The target is the U8 snoRNA-decapping enzyme from Serrasalmidae.

Target sequence: MEEMEGQEISREEALSRVGYKHACHILLHADTRAKLFGKIPIKHVVLMQMRFDGLLGFPGGLVKPSEESLESGLSRELQEEVGVAVPVTVEDYVSSRLAPSPPQLITHFYTKKMSEPELVEIEKAAVANAVDHGLEVLGMVRVPLYTLRNGGGLPWFLSHSFISNSRAQLLGALQRLRLVPQGALDEAVKQAEHMRHARKADPH

Starting minibinder sequence: MYEELKKEIEEFLKKVKDMSNEEALEALEDFIAEKSKSTDFDLFLFLEEEEGKPYYLISVTKKDTGELVGEFEQEIK

Here is the predicted structure of the unmutated complex.
């Protein structure tokens, strides 16, 4: 686990803190009948983004609670970022966390299940988005939920660098939504941590 | 103790061969969860690929030591 995970706080406390900026992000997911290599049921799709800086994150952005609700702001950011209306409601809310960096930032996390066709439309729209801020997002990616021997798939994905609280948000969502068997999730986390240590230790 | 689990895995995999790919994955995940819970071993399901052919690999480790004591391959139709 990265030491940079921020402390969870209640939504009420988050909204009462003076001088804090707020960011809202969402995990969009769907069930799928798609098969990897035509044979292996994938079962679920989970979307994240590769950012301009190479870090993984979720779609979303800054929201000013003094000007609009968290949900309204997140919906507005999603429309701008992926070009498709994604209505977000309070029922989609999961958690609020202090960001480990920068200081005075609170991140709010949402999950929303949608149909596979709706999720595919989001992927298509994200590719077609041509605004300057589209360069800030290099692409939408599907999270591999399977584990290969030697750690390919979910372990390798989890060993990558994530922005702010997004790794903790992903892990919590995979567990809460039961998108990966718990034993497999625990193993993937252990392998990811091993991979990170192996890269830092460089056997030279 | 592992010998009994080994026989259970082998018999289970014979049943998996007759399942659809969707049924097989669900059954494998359920079996692994149940045996990891009810025995002194941890089972893990891996996806592998060899020469363009995917297959499942089940690994079995001792809970107390982490020692790998067995591996089983299951071809995917």
């Amino acid at each position: 686990m990265e030491e940079m995970e921020g402390q969870e706080i209640s939504r009420e406390e988050a909204l009462s803190r003076v001088g804090y900026k707020h960011a809202c992000h969402i995990l969009l997911h769907a069930d799928t009948r798609a098969k990897l290599f035509g044979k292996i049921p994938i079962k679920h799709v989970v979307l994240m983004q590769m950012r301009f800086d190479g870090l993984l994150g979720f779609p979303g952005g800054l929201v000013k609670p003094s000007e609009e609700s968290l949900e309204s702001g997140l919906s507005r950011e999603l429309q701008e970022e992926v070009g498709v209306a994604v209505p977000v409601t309070v029922e989609d809310y999961v958690s609020s966390r202090l960001a480990p960096s920068p200081p005075q930032l609170i991140t709010h996390f949402y999950t929303k299940k949608m149909s596979e066709p709706e999720l595919v439309e989001i992927e298509k729209a994200a590719v077609a988005n041509a605004v300057d801020h589209g360069l800030e997002v290099l692409g939408m990616v599907r999270v591999p939920l399977y584990t290969l021997r030697n750690g390919g798939g979910l372990p390798w994905f989890l060993s990558h660098s994530f922005i702010s609280n997004s790794r903790a948000q992903l892990l919590g969502a995979l567990q809460r939504l039961r998108l990966v068997p718990q034993g497999a999730l625990d193993e993937a986390v252990k392998q990811a941590e091993h991979m990170r240590h192996a890269r830092k230790a460089d056997p030279h | 103790m592992y010998e009994e689990l080994k026989k259970e895995i082998e018999e289970f995999l014979k049943k998996v061969k007759d399942m659809s790919n969707e049924e097989a994955l669900e059954a494998l995940e359920d079996f692994i969860a149940e045996k990891s819970k009810s025995t002194d071993f941890d089972l893990f399901l891996f996806l592998e690929e060899e020469e363009g052919k995917p297959y499942y690999l089940i690994s079995v480790t001792k809970k107390d030591t982490g020692e790998l004591v067995g591996e089983f391959e299951q071809e995917i139709k």

All structures are computed rather than measured, as is every judgement that a change strengthens, weakens or maintains binding.

Trial 1 introduces p.Glu29Tyr into the starting binder, with a negative predicted effect. Glu29, in helix 2, forms a salt bridge with target Lys43 and rests against target Pro181. Tyrosine lacks the charge for that bridge, which may matter in this sequence context, but the variant cannot be placed reliably enough to tell.

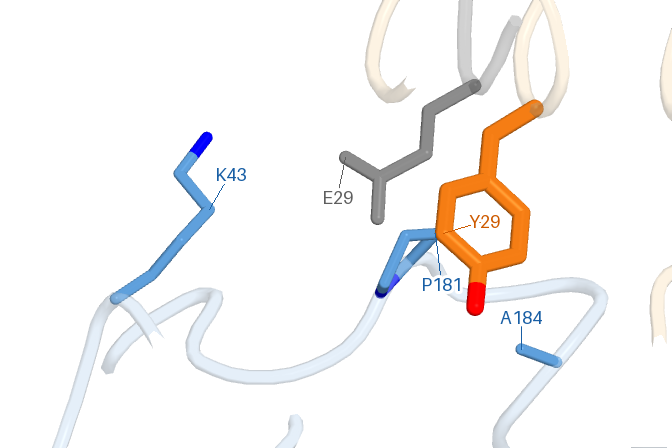
Binder p.Glu29Tyr near target Lys43, Pro181 and Ala184, with the old side chain gray, the new one orange and target residues blue. In every panel, a dashed line is a polar contact in that particular model; only those that persist from model to model count as bonds in the text.

In trial 2, p.Glu29Tyr/p.Asp42Asn has a negative predicted effect. Binder Asp42, in strand 1, has no persistent contact with the target, and neutralizing it does not rescue the tyrosine variant. The binding arrangement is again uncertain.

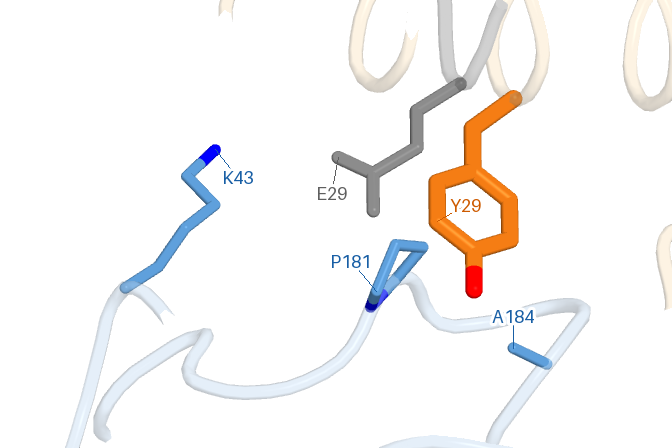
The p.Glu29Tyr replacement with target Lys43, Pro181 and Ala184.

Trial 3 tests p.Glu71Leu, and the predicted effect is strongly negative. From binder strand 3, Glu71 forms a salt bridge with target Arg149. Leucine offers only hydrocarbon to this positively charged partner, and no dependable complex emerges, suggesting that the charge pairing helps to locate the binder.

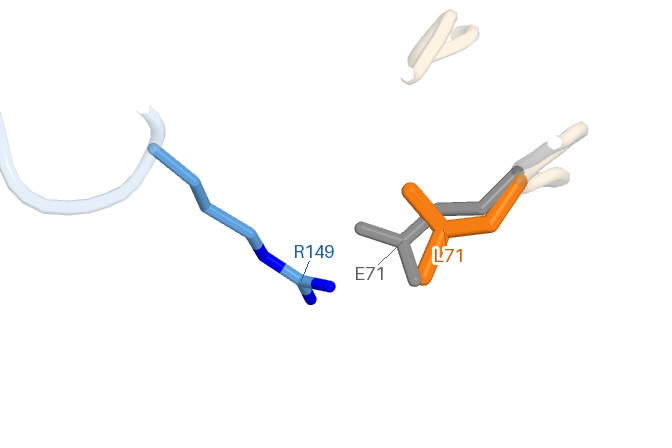
The p.Glu71Leu variant laid onto the earlier design's pose, beside target Arg149.

For p.Leu47Ser/p.Pro54Ile, trial 4 returns a large negative predicted effect. Binder Leu47, in strand 1, lies against target Ile40, Tyr146 and Leu148, while its backbone hydrogen-bonds with those of target Thr147 and Arg149. Binder Pro54, in strand 2, meets target Phe37 and Ile40. Serine removes hydrophobic bulk, and isoleucine removes proline's backbone constraint. Either could explain why the variant finds no clear position on the target.

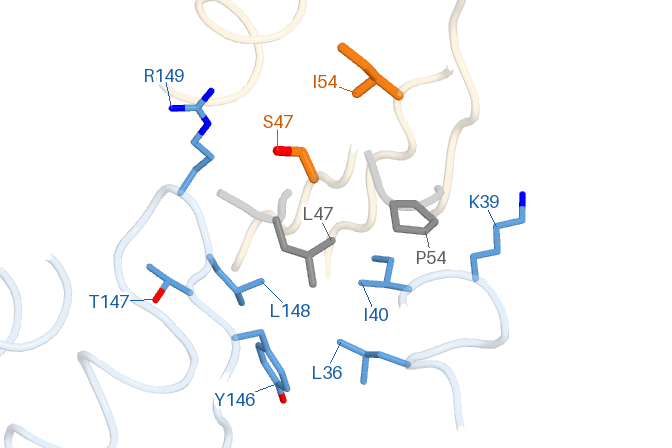
The p.Leu47Ser/p.Pro54Ile replacements among target Leu36, Ile40, Tyr146, Thr147, Leu148 and Arg149.

Trial 5 combines p.Leu45Ile/p.Glu48Arg, for a strongly negative predicted effect. In binder strand 1, Leu45 only grazes target Thr147, whereas Glu48 lies against target Arg149. Putting one arginine beside another could cause repulsion, although the variant's placement is unreliable and the isoleucine's contribution cannot be separated.

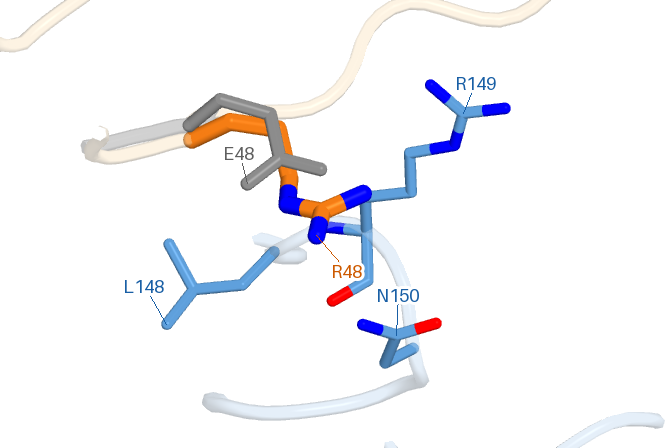
The p.Glu48Arg replacement, laid onto the earlier design's pose, near target Leu148, Arg149 and Asn150.

With p.Asp42Asn/p.Ile76Val in trial 6, the predicted effect is positive. Binder Asn42, like the aspartate, makes no lasting target contact, and the smaller Val76 keeps the contacts of this binder loop position with target Lys39 and Ile40. Elsewhere, binder Tyr56 settles against target Ile40, and binder Leu47 loses its backbone hydrogen bond with target Arg149. The added hydrophobic packing may outweigh that loss, but neither replacement can be credited alone. Both are carried forward in the working design.

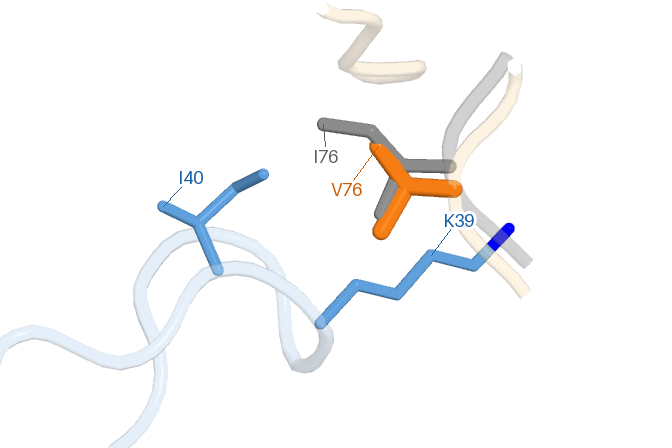
The p.Ile76Val replacement beside target Lys39 and Ile40.

The replacement in trial 7 is p.Tyr56Val, whose predicted effect is negative and large. The Tyr56 ring extends from binder strand 2 to target Ile40, and without it the model settles on no convincing complex. Valine is hydrophobic but much shorter, so reach or aromatic surface appears important here.

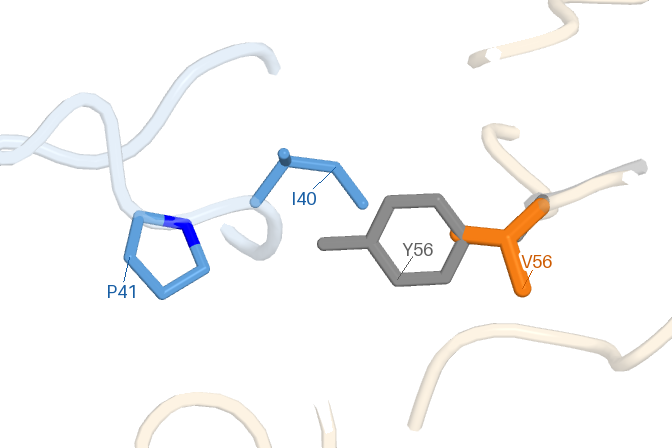
The p.Tyr56Val replacement near target Ile40 and Pro41.

Trial 8, p.Glu49Asp, gives a negative predicted effect. Glu49, in binder strand 1, leans on target Phe37, which aspartate only brushes. Since the charge is conserved, the missing methylene group is the likely cause. The backbone hydrogen bond between binder Leu47 and target Arg149 returns but does not compensate.

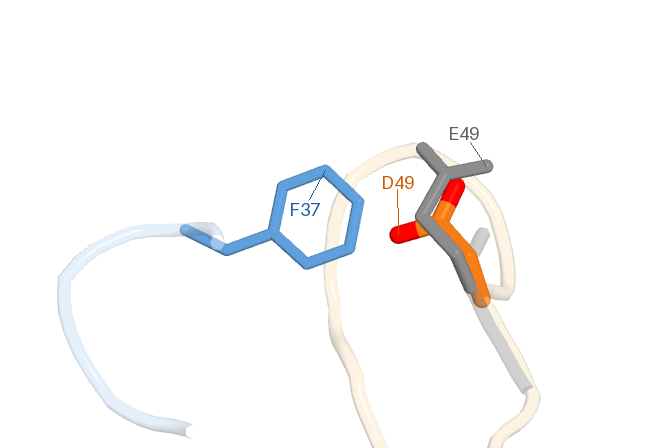
The p.Glu49Asp replacement next to target Phe37.

In trial 9, p.Phe46Ile produces a positive predicted effect. Phe46, in binder strand 1, contacts target Thr147, Leu148 and Arg149; isoleucine retains Leu148 and Arg149. Binder Glu48 now forms a salt bridge with that arginine, while binder Leu57 ceases to pack against it. Removing the ring may let the charges approach, and a β-branched residue generally suits a strand. Ile46 joins the working design.

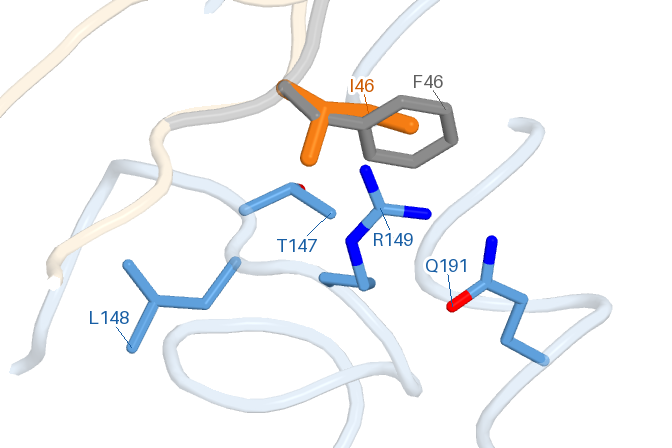
The p.Phe46Ile replacement with target Thr147, Leu148, Arg149 and Gln191.

Trial 10 shortens two side chains through p.Glu71Asp/p.Val76Ala, and the predicted effect is negative. Binder Asp71 keeps its charge but loses the salt bridge to target Arg149, presumably for lack of reach. Binder Ala76 still touches target Ile40 but no longer Lys39, and binder Leu47 parts from target Leu148. Any of these losses could contribute.

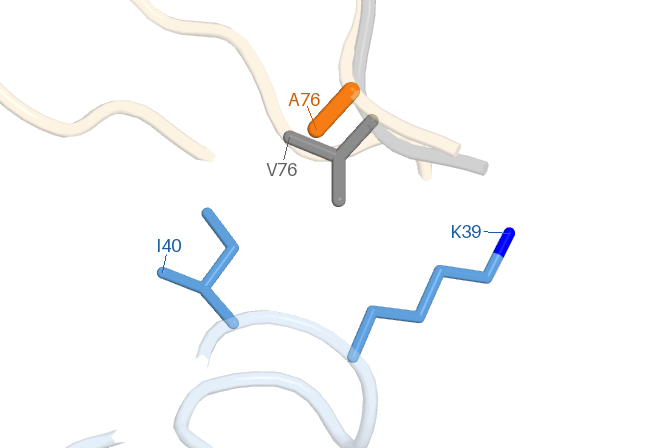
The p.Val76Ala replacement beside target Lys39 and Ile40.

For trial 11, p.Asn21Tyr/p.Phe44Pro, the predicted effect is sharply negative. Asn21, in binder helix 2, hydrogen-bonds to the backbone of target Lys39 and touches target Pro41. Phe44, in binder strand 1, rests on Glu187 in a target helix. Tyrosine may be too bulky to reproduce the hydrogen bond, and proline, lacking a backbone NH, could disrupt the strand. With no trustworthy complex, these explanations cannot be distinguished.

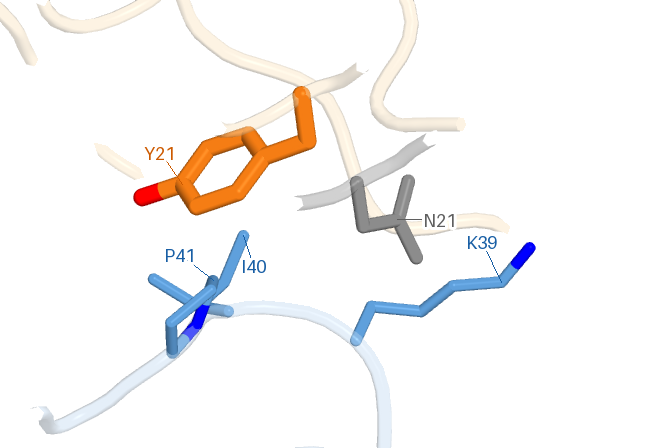
The p.Asn21Tyr replacement near target Lys39, Ile40 and Pro41.

Trial 12 reverses a charge with p.Lys6Glu; the predicted effect is essentially neutral. Neither side chain at this position in binder helix 1 engages the target consistently, which fits the result. The working design keeps Lys6.

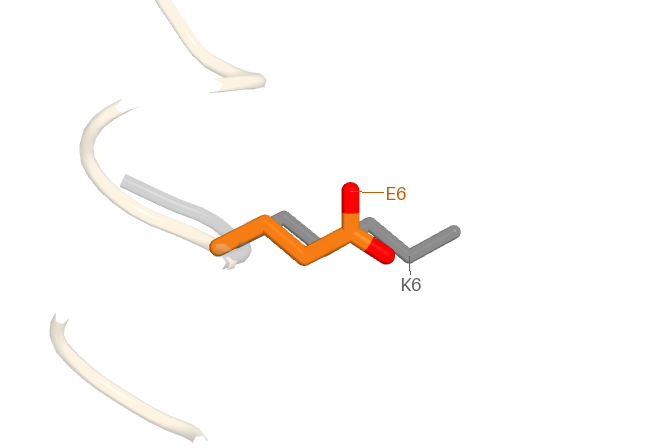
The p.Lys6Glu replacement, with no target residue close enough to draw.

The pair p.Ile46Val/p.Pro54Phe, in trial 13, has a negative predicted effect. Binder Val46 keeps target Leu148 and Arg149 and adds Thr147, while binder Leu57 regains its packing on target Arg149. Binder Phe54 meets target Phe37, Lys39 and Ile40, as the proline does. However, binder Glu49 loses target Phe37, and binder Tyr56 loses target Ile40. The new ring may displace these neighbors, though the valine could also be responsible.

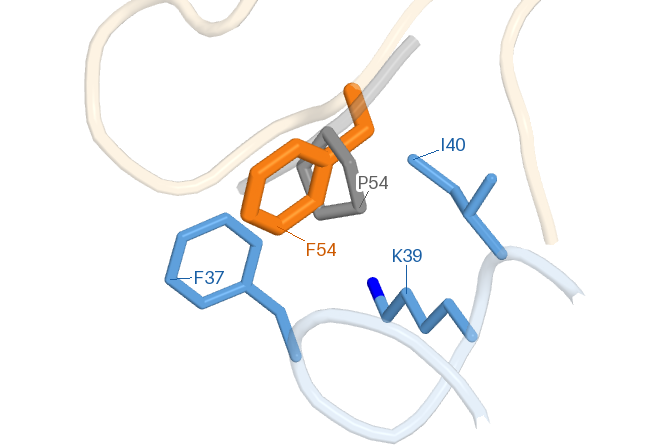
The p.Pro54Phe replacement against target Phe37, Lys39 and Ile40.

Trial 14 brings together p.Glu29Tyr/p.Leu57Val, with a positive predicted effect. Binder Tyr29 gives up the salt bridge to target Lys43 but stays against target Pro181, a plausible partner for an aromatic ring. Val57, in binder strand 2, only skims target Arg149, as the leucine does. Binder Leu47 exchanges target Leu148 for Leu36, binder Glu48 loses its packing on target Arg149 while keeping the salt bridge, and binder Pro54 leaves target Ile40.

These contacts do not clearly explain the gain. Tyr29 fares poorly in trials 1 and 2, so its value apparently depends on Val57 or on replacements adopted since. Both Tyr29 and Val57 enter the working design.

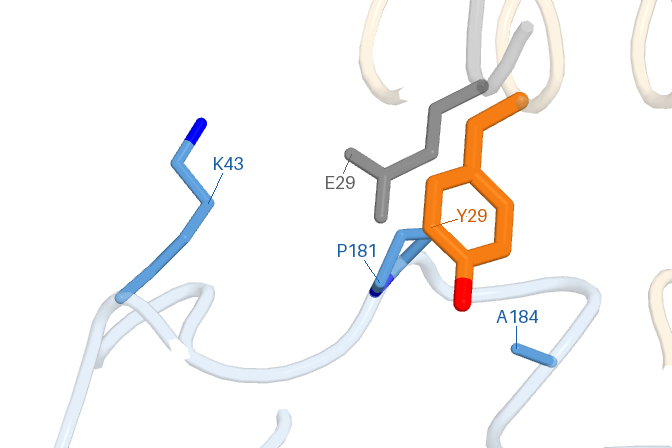
The p.Glu29Tyr replacement near target Lys43, Pro181 and Ala184.

In trial 15, p.Tyr29Asn has a negative predicted effect. Binder Asn29 still reaches target Pro181, but binder Leu47 loses target Leu36. In this context, the broad ring probably covers the proline better than a small amide does. Asparagine is also less favorable in helices.

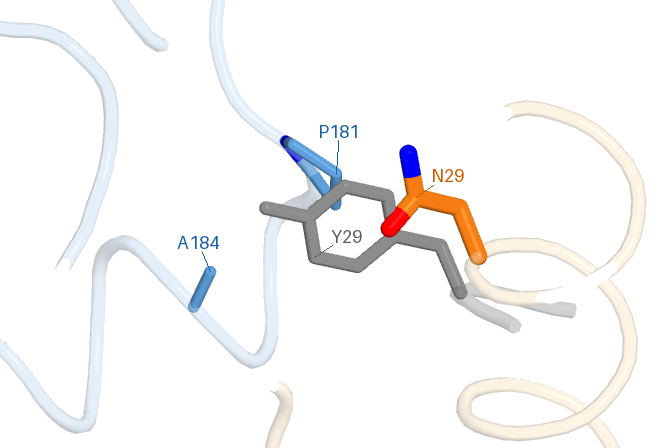
The p.Tyr29Asn replacement beside target Pro181 and Ala184.

Trial 16 examines p.Glu51Asn, and the predicted effect is negligible. This binder loop position has no sustained target contact with either side chain, so its charge seems to matter little. The working design is unchanged.

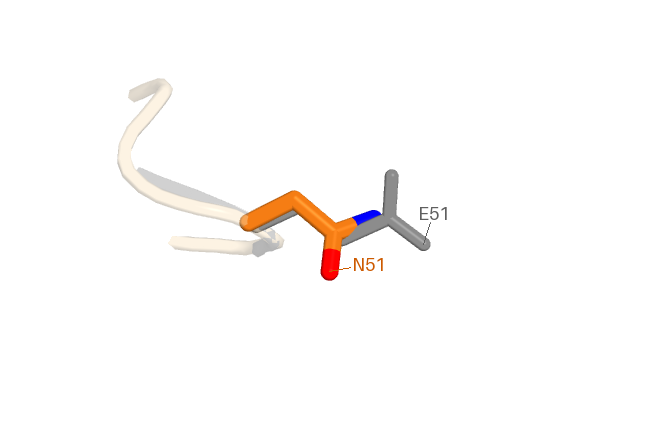
The p.Glu51Asn replacement, with no target residue near enough to show.

With p.Phe12Leu/p.Ser36Thr, trial 17 yields a negative predicted effect. Neither binder position 12, in helix 1, nor position 36, in helix 2, holds a contact with the target before or after replacement. The interface therefore offers no explanation, although altered packing within the binder is possible.

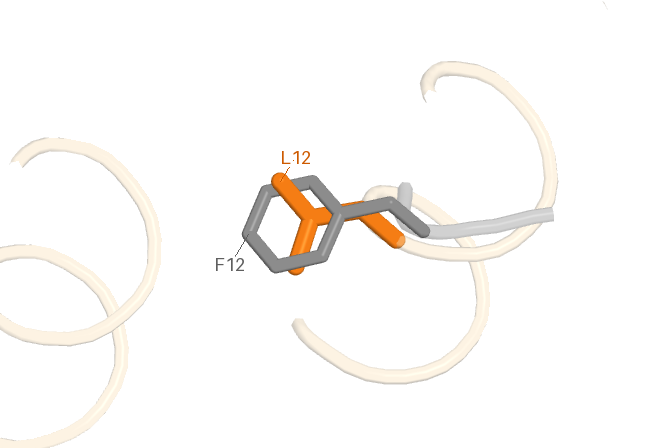
The p.Phe12Leu replacement, with no target residue within drawing range.

The best design overall is that of trial 14, carrying p.Glu29Tyr/p.Asp42Asn/p.Phe46Ile/p.Leu57Val/p.Ile76Val. Its interface is confidently modelled, and the predicted effect relative to the starting binder is strongly positive.

Final sequence: MYEELKKEIEEFLKKVKDMSNEEALEALYDFIAEKSKSTDFNLFLILEEEEGKPYYVISVTKKDTGELVGEFEQEVK

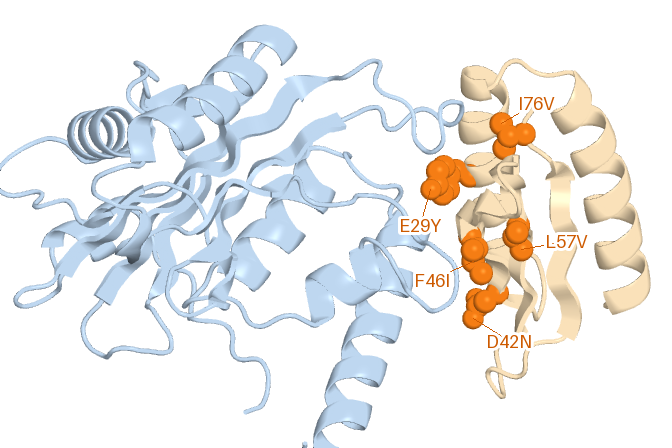
The final complex, with the target pale blue, the binder pale orange and side chains that differ from the start as orange spheres.

The predictions favor a binder that covers the target's loop at Leu36–Pro41 with hydrophobic surface and pairs a strand with the backbone at target Thr147. Binder Leu47 serves both roles and also touches target Tyr146. Around it, the preferred binder residues are an aromatic Tyr56 against target Ile40, a compact Pro54 and a full-length Glu49 against target Phe37, and a medium-sized Val76 against target Lys39 and Ile40. At target Arg149, the models favor long acidic side chains at binder positions 48 and 71, with isoleucine rather than phenylalanine at 46.

The favored design also retains binder Asn21 hydrogen-bonded to the target Lys39 backbone, binder Glu22 and Leu25 against target Pro41, and binder Phe44 against target Glu187. Binder Tyr29 at target Pro181 is favored only in the later sequence context, alongside Val57.

The predictions argue against shortening binder Glu49 or Tyr56 and against making Glu71 hydrophobic. On the weaker evidence of paired replacements, they also discourage, in the binder, a small polar residue at 47, a positive charge at 48, bulk at 21 or 54, proline at 44, and further trimming at 71 or 76. Binder positions 6 and 51 tolerate the charge changes tested, but absence of target contact does not guarantee a neutral predicted effect.